# Side-chain replacements in a minibinder against a cupin domain-containing protein

The target was a cupin domain-containing protein from Synechococcales.

Target sequence: MTCARIVTPSQRPAPNRVAGFDIQALISGDEAQAFEAFYTSGNNGTGPAPHCHPWDETFFVIRGPVVFGLGHQEQPIEAGTLLHVPGGERHWWRFEVEGEFLSFTSGRQAAAMYRDLATLRADAPKSEYRAVAIRHGQQARPT

Starting binder sequence: GIPKTKTIKFKYRGYEVSVKIKAKGSSFDVIAKKEDDTKVSKDDLEDVTETIEVAVEDYLKQNGVNKKVKAKAKSNKNDATATVN

Predicted starting complex, target first:
Amino acid sequence: MTCARIVTPSQRPAPNRVAGFDIQALISGDEAQAFEAFYTSGNNGTGPAPHCHPWDETFFVIRGPVVFGLGHQEQPIEAGTLLHVPGGERHWWRFEVEGEFLSFTSGRQAAAMYRDLATLRADAPKSEYRAVAIRHGQQARPT
Amino acid sequence: GIPKTKTIKFKYRGYEVSVKIKAKGSSFDVIAKKEDDTKVSKDDLEDVTETIEVAVEDYLKQNGVNKKVKAKAKSNKNDATATVN
């Protein structure tokens, strides 16, 4: 696909449910020349374990607070805040309350990874989530 | 280079973590206190341990030392111990 896109809420694909929170790919795959774009939402303490990957990831919080971790520190991030995580940097998030953010990832690896992660049951061991993520270039910590 | 002592503090999933780096980075005291009396889960302990390692490595790197560390954490109340390698 090589033309401009408008993705309304009714046009979003079904969410990928990953460990209890939802990720909808807005721009991904062959339509992504420089980056993929996602709408992520969650609640109830859900969120990924700390991780890093070679691609950049930028977050913009729509509904907060959302707890974000950078390196070894966490802080609540309010709606309207942008976070940019350069490739290789350790990060995570957690939805202590209902929260929503947009995210953008450089390259084309993230959407495929999220689709694979969504095949795992919510209570799958962390090692299974990590094994899937590693196949796509996401690791638990920097090298 | 590294100061004789330095304390790094952070929070993670209901833990307050304090890492005291001593003897110019050759010795570490680590305390991870859970905010309540509930038992530390294995998954949380692993993540806290990895986060301790990152915090120590970042501090060492900022001070010109590129050294990987390995922390082994034991749940005895809220305590954790880091081992430097």
């Amino acid at each position: 696909m090589t033309c401009a896109r408008i993705v309304t809420p009714s046009q979003r694909p079904a969410p990928n449910r990953v460990a209890g929170f939802d990720i909808q790919a807005l721009i991904s795959g062959d339509e992504a020349q420089a980056f993929e774009a996602f709408y992520t939402s969650g609640n109830n303490g859900t969120g990924p374990a700390p991780h890093c990957h070679p691609w950049d990831e930028t977050f913009f919080v729509i509904r907060g607070p959302v707890v974000f971790g950078l390196g070894h520190q966490e802080q609540p991030i309010e709606a309207g805040t942008l976070l940019h995580v350069p490739g290789g940097e350790r990060h995570w998030w957690r939805f202590e309350v209902e929260g929503e953010f947009l995210s953008f990832t450089s390259g084309r690896q993230a959407a495929a990874m999220y689709r694979d992660l969504a095949t795992l049951r919510a209570d799958a061991p962390k090692s299974e989530y990590r094994a899937v993520a590693i196949r796509h270039g996401q690791q638990a910590r920097p090298t | 280079g590294i100061p004789k002592t330095k304390t790094i503090k952070f929070k993670y999933r209901g833990y307050e973590v304090s890492v005291k780096i001593k003897a110019k980075g050759s010795s570490f005291d680590v305390i991870a206190k859970k905010e309540d009396d509930t038992k530390v889960s294995k998954d949380d302990l692993e993540d806290v341990t990895e986060t301790i390692e990152v915090a120590v490595e970042d501090y060492l790197k900022q001070n010109g030392v590129n050294k990987k560390v390995k922390a082994k954490a034991k749940s005895n109340k809220n305590d954790a111990t880091a081992t430097v390698n």

All structures here were modelled, so every effect on binding is a prediction rather than a measurement.

## The binder's first helix, first strand and adjoining loop

In round 1, when the binder was edited by S18T and T51E, it was predicted to bind less strongly than the starting design, which remained the incumbent, the best design so far. Binder S18, in strand 2, had no steady contact with the target, whereas T51, in helix 1, lay against target H72 and hydrogen-bonded to target R90. The variant could not be placed reliably on the target. Glutamate can pair with arginine, but it may have been too long or too highly charged for the space threonine occupied.

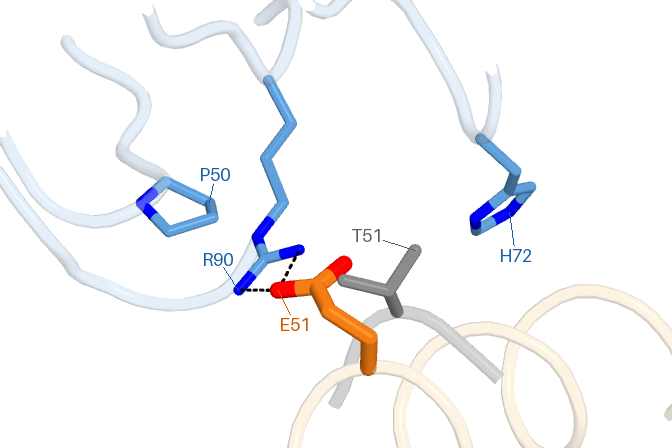
The T51E replacement, with the old side chain in gray, the new one in orange and target P50, H72 and R90 in blue. In every panel, a dashed line is a polar contact in that particular model; the text counts only contacts that most of the models share.

In round 2, the binder with R13M and A55M was a far weaker predicted hit than the incumbent. Binder R13, in the loop after strand 1, had rested against target R94 despite their like charges, and helix residue A55 had packed against target H72. No dependable binding arrangement emerged. Any relief of charge repulsion was apparently outweighed, perhaps because methionine needed more room than alanine beside H72.

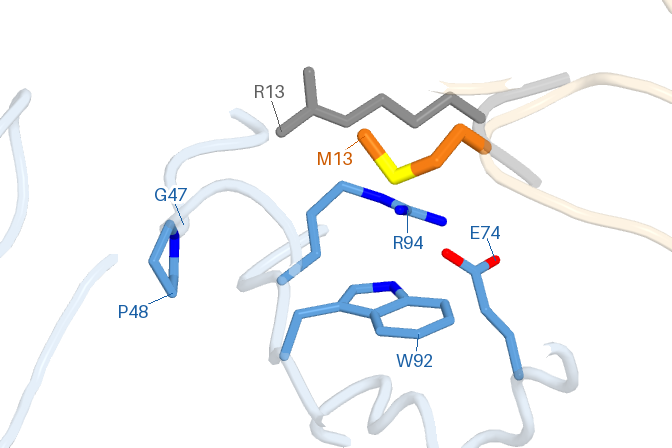
R13M, overlaid on the earlier design's pose, with target E74, W92 and R94.

Carrying Y12R and R13Y, the binder of round 3 was expected to be weaker than the incumbent. Binder Y12, in strand 1, had packed against target P50, E74 and W92, while its neighbour R13 met target R94. The new contacts were uncertain. Proline and tryptophan make good partners for an aromatic ring, so moving the tyrosine along and leaving a charge in its place plausibly spoiled that packing.

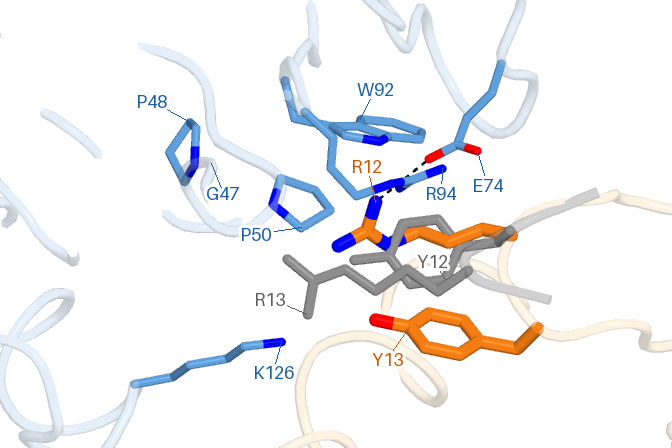
Y12R and R13Y with target P50, E74, W92 and R94.

Round 4 tried D43N and V54S: predicted binding deteriorated relative to the incumbent. In the binder's helix, D43 had leaned on target K126 and made a backbone hydrogen bond to it, and V54 had covered target G71 and R90. The variant's position on the target was unresolved. Both the loss of negative charge near a lysine and the loss of valine's nonpolar surface could have contributed.

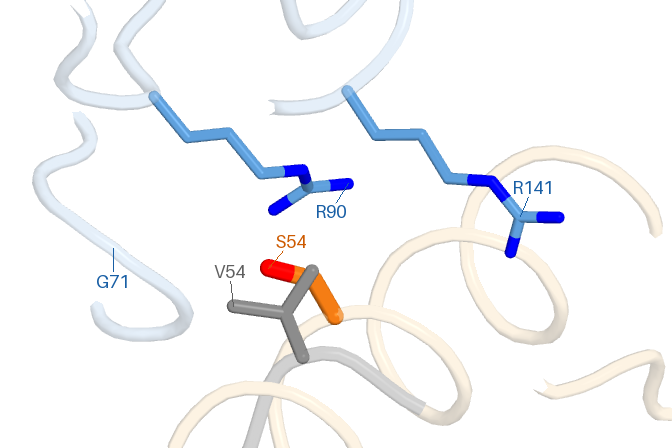
V54S with target G71, R90 and R141.

In round 5, R13E and K68W greatly weakened predicted binding. Binder K68, in a loop, had only grazed target P142 and T143. A glutamate at binder position 13 might have attracted target R94, yet the variant had no convincing placement, and the old contacts did not explain so large a loss.

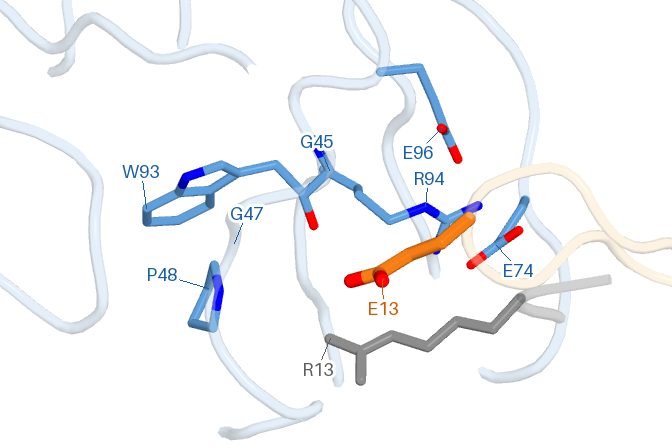
R13E, overlaid on the earlier design's pose, with target E74, R94 and E96.

Under Y12W and D43E, in round 6, computed affinity went down sharply. Both replacements kept their chemical class but added size, one where the binder had met target P50, E74 and W92, the other where it had met target K126. Crowding was a possible cause, although there was no trustworthy model of the new complex to confirm it.

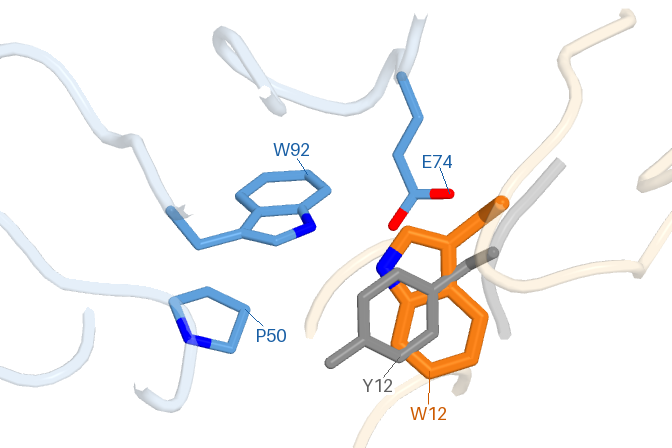
Y12W with target P50, E74 and W92.

When the binder was edited by F10H and D58S in round 7, it was predicted to bind far less strongly, and the starting design remained the incumbent. Binder F10, in strand 1, had packed against target H72 and Q73, while helix residue D58 only brushed H72. The variant could not be positioned with confidence. Histidine kept a ring at position 10 but made it polar, which may have suited this packing site poorly.

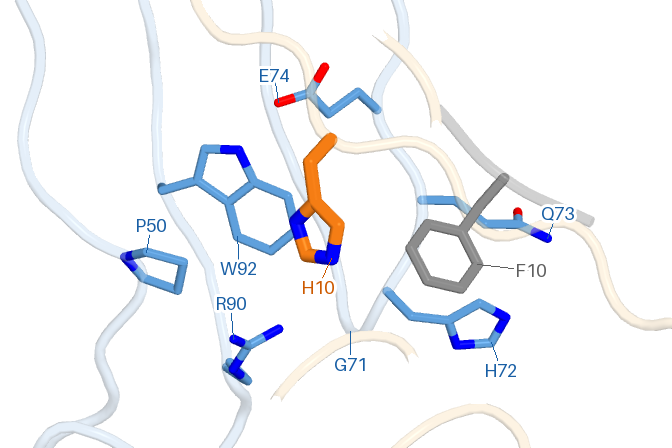
F10H, overlaid on the earlier design's pose, with target H72, Q73 and their neighbours.

In round 8, the binder with F10V and K11R was a far stronger predicted hit than the incumbent and took its place, so both replacements were carried forward. Binder V10 still packed against target H72 but gave up phenylalanine's contact with Q73. Where binder K11 had scarcely reached target E74, R11 formed a backbone-to-backbone hydrogen bond with target H72 and also hydrogen-bonded to Q73.

The neighbouring residues engaged as well. Binder I8 now packed against target H72, and binder K9 and G14 made backbone hydrogen bonds to target Q73 and E74, respectively. In the binder's helix, D43 lost its packing against target K126, and E46 lost its salt bridge to that lysine. Valine is compact and favors strand geometry, so it may have let the two backbones draw together, though this round alone could not divide the credit.

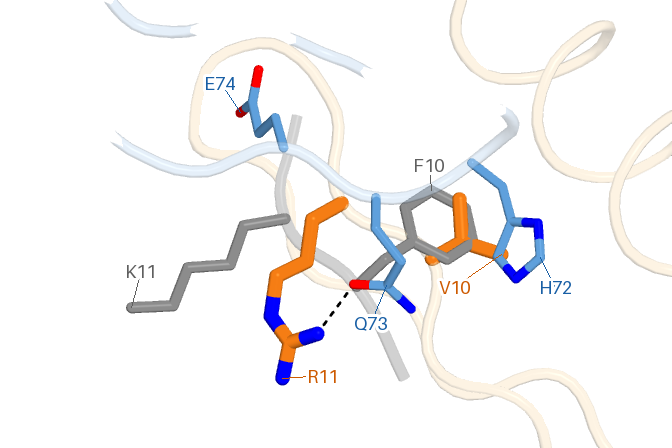
F10V and K11R with target H72, Q73 and E74.

Carrying R11L and A55Y, the binder of round 9 was expected to be far weaker than the new incumbent, and its contacts could not be assigned. Leucine could in principle have kept binder R11's backbone bond with target H72, but it offered no polar side chain to Q73. Tyrosine at binder position 55, like methionine earlier, may have been too bulky beside H72.

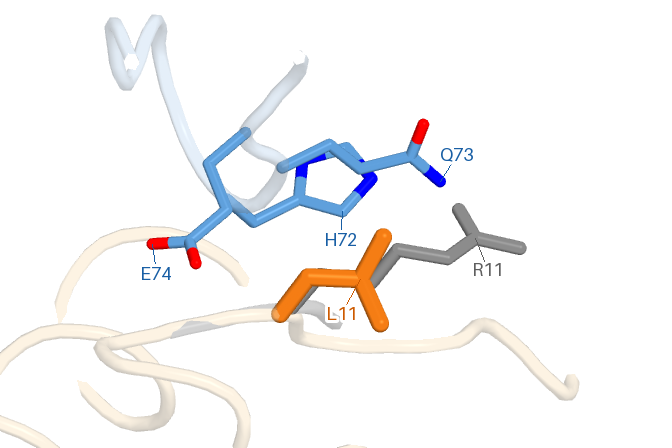
R11L with target H72, Q73 and E74.

## Around target R141, R130 and K126

Round 10 tried E53D and V69N: modelled binding deteriorated against the incumbent. Binder E53, in helix 1, had formed a salt bridge with target R141, and D53 kept it. Binder V69, in strand 4, had lightly touched the same arginine, whereas N69 made no steady contact. These small differences did not clearly explain the loss. The shorter acid may have paired less well, or asparagine may have unsettled the binder's strand.

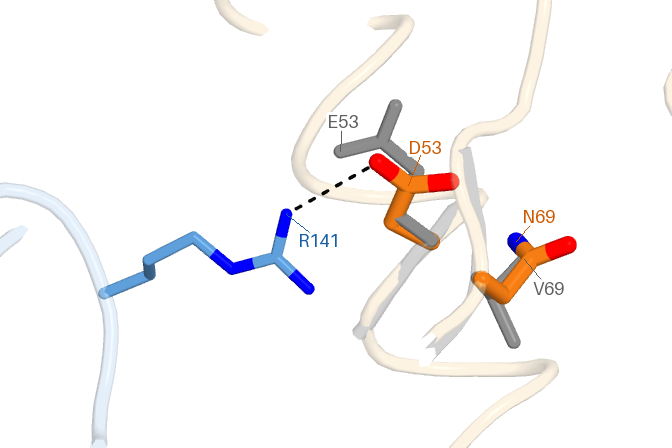
E53D and V69N with target R141.

In round 11, R11H and E50T had essentially no effect on predicted binding and were not retained. Binder H11 preserved the backbone bond with target H72 and packed against Q73 instead of hydrogen-bonding to it. In the binder's helix, T50 traded glutamate's salt bridge with target R130 for packing against target R141. Either the lost interactions mattered little or the new ones made up for them.

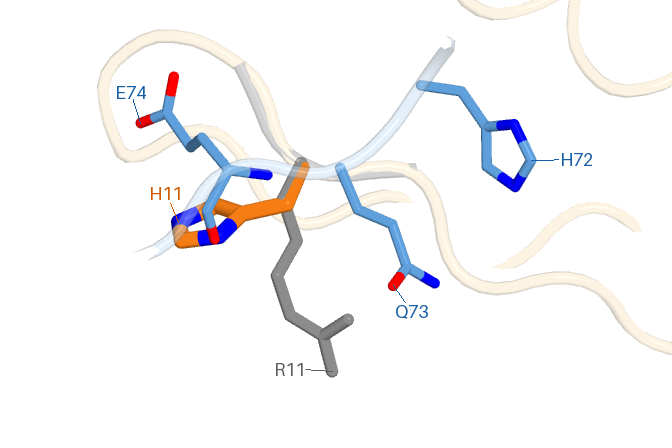
R11H with target H72, Q73 and E74.

Under E53H and V69A, in round 12, predicted affinity went down. Binder H53 only skimmed target R141, where glutamate had made a salt bridge, and A69 lost valine's slight contact with that residue. Binder E50 switched its own salt bridge from target R130 to R141. This suggested that R141 favored an acidic partner, and that one was supplied at the expense of R130.

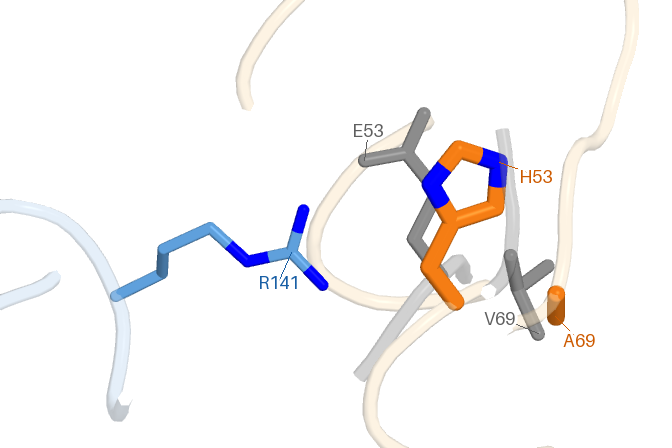
E53H and V69A with target R141.

When edited by V10A and E53M in round 13, the binder was predicted to bind less strongly than the incumbent. Binder A10 hardly reached target H72 and Q73, and M53 lay against target R141 with no charge to pair with it. Packing was also lost between binder I8 and target H72, and between binder T51 and target R90. Alanine was probably too small to stand in for valine, although the missing salt bridge could also have accounted for the decline.

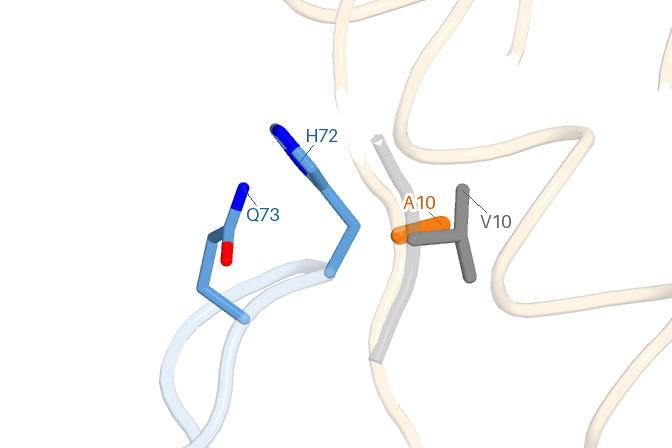
V10A with target H72 and Q73.

In round 14, the binder with E16K and D47Q was a stronger predicted hit and became the incumbent, carrying both replacements forward. Binder position 16, in strand 2, had no steady target contact before or after. In the helix, D47 had packed against target P50 and formed salt bridges with target K126 and R130, whereas Q47 packed against P50 and K126. Binder R11 also lost its hydrogen bond to target Q73.

The contacts gave no clear reason for the gain. Neutral glutamine may have been easier to bury than aspartate, which is costly to strip of water, or E16K may have acted through the binder's fold or overall charge.

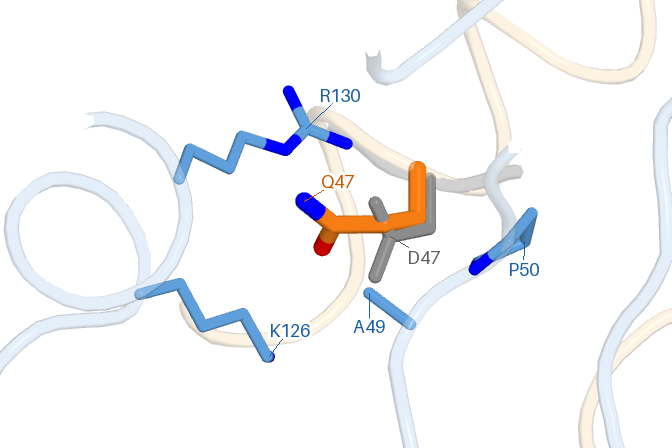
D47Q with target A49, P50, K126 and R130.

## The helix face and the strand beside target H72

Carrying R13K and T51V, the binder of round 15 was expected to be weaker than the incumbent. Binder K13 kept the backbone hydrogen bond to target E74 and packed against target R94. Binder V51 still met target H72 but lost threonine's packing and hydrogen bond with R90. Valine resembles threonine in shape but lacks its hydroxyl, making that group a plausible contributor.

Other helix contacts shifted too. Binder Q47 gained a hydrogen bond to target R130 as binder E46 lost its salt bridge there, and binder E50 and V54 gained packing against target R141 and P142, respectively.

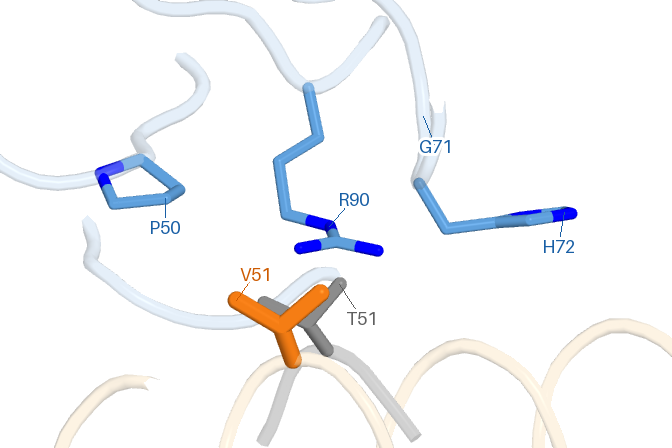
T51V with target P50, G71, H72 and R90.

Round 16 tried D44N and V48L, both in helix 1: predicted binding held about steady, and the incumbent stayed. Binder N44 only brushed target K126, where D44 had formed a salt bridge, and neither residue at position 48 made steady target contact. Binder R13 gained a hydrogen bond to the backbone of target G45. The salt bridge from position 44 thus appeared dispensable in this setting.

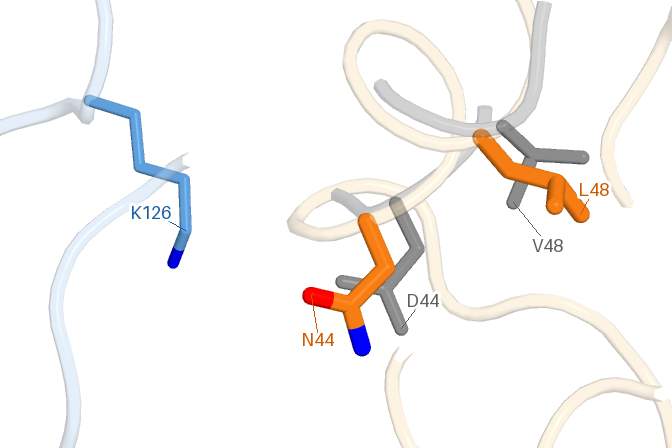
D44N and V48L with target K126.

In round 17, V10H and A55N greatly weakened predicted binding and left no reliable picture of the complex. Binder V10 and A55 had both packed against target H72, one from the strand and one from the helix. Larger, polar side chains probably fitted poorly around that histidine, consistent with the earlier losses involving F10H, A55M and A55Y.

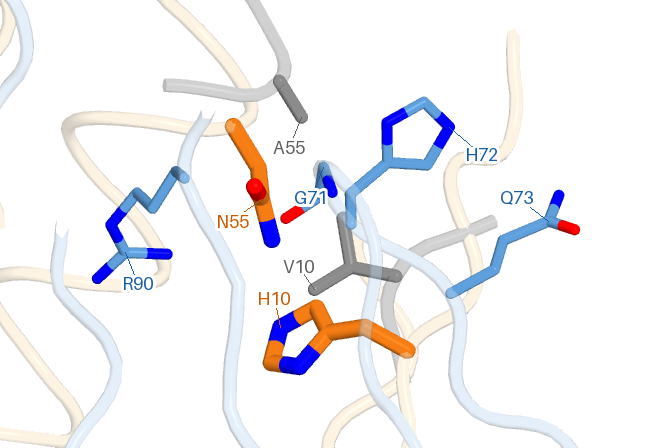
V10H and A55N with target G71, H72, Q73 and R90.

Under R11K and K77G, in round 18, computed affinity held about steady, and the incumbent was kept. Binder K11 retained the backbone-to-backbone bond with target H72, added one with E74, and packed against E74 instead of Q73. Binder position 77, in a loop, had no steady target contact either way. That lysine could return with little apparent cost pointed to F10V as the likelier source of the gain in round 8.

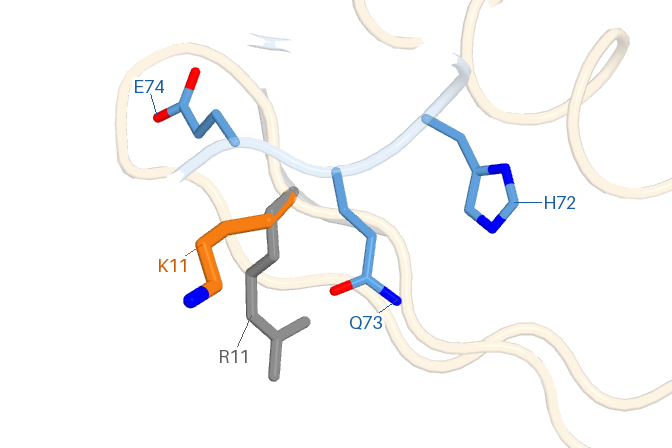
R11K with target H72, Q73 and E74.

## The whole interface

The best design of the series was the incumbent from round 14, carrying F10V, K11R, E16K and D47Q. It was predicted to bind far more strongly than the starting design, and its interface was modelled with confidence.

Final binder sequence: GIPKTKTIKVRYRGYKVSVKIKAKGSSFDVIAKKEDDTKVSKDDLEQVTETIEVAVEDYLKQNGVNKKVKAKAKSNKNDATATVN

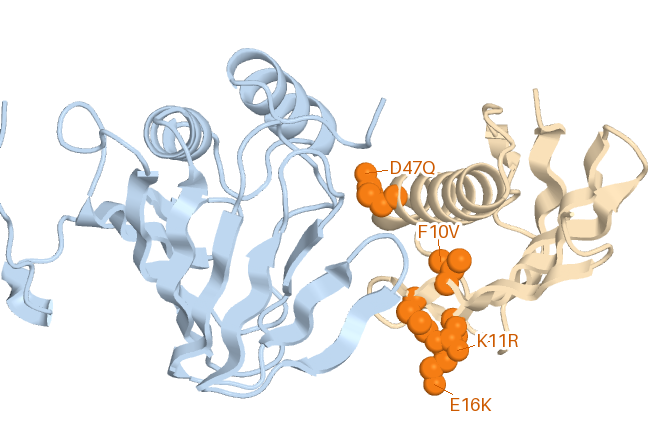
The final complex, with the target in pale blue, the binder in pale orange and the side chains that differ from the start as orange spheres.

Because replacements came in pairs, the preferences of single positions remain inferences. The predictions favored a binder whose first strand and following loop made backbone hydrogen bonds along target H72, Q73 and E74. Binder position 10 did best with compact, nonpolar valine, while position 11 accepted arginine, lysine or histidine. Binder Y12 suited target P50 and W92, and no variant that replaced R13 matched its incumbent.

On the binder's helix, the predictions favored small A55 against target H72, hydroxyl-bearing T51 and nonpolar V54 against target R90, and acidic E53 opposite target R141. Charge pairing with target K126 and R130 seemed more negotiable, since neutral residues were accommodated at binder positions 44, 47 and 50. The changes they disfavored were histidine or alanine at position 10, arginine or tryptophan at 12, added bulk at 55, and the tested replacements of D43, T51, E53 and V54.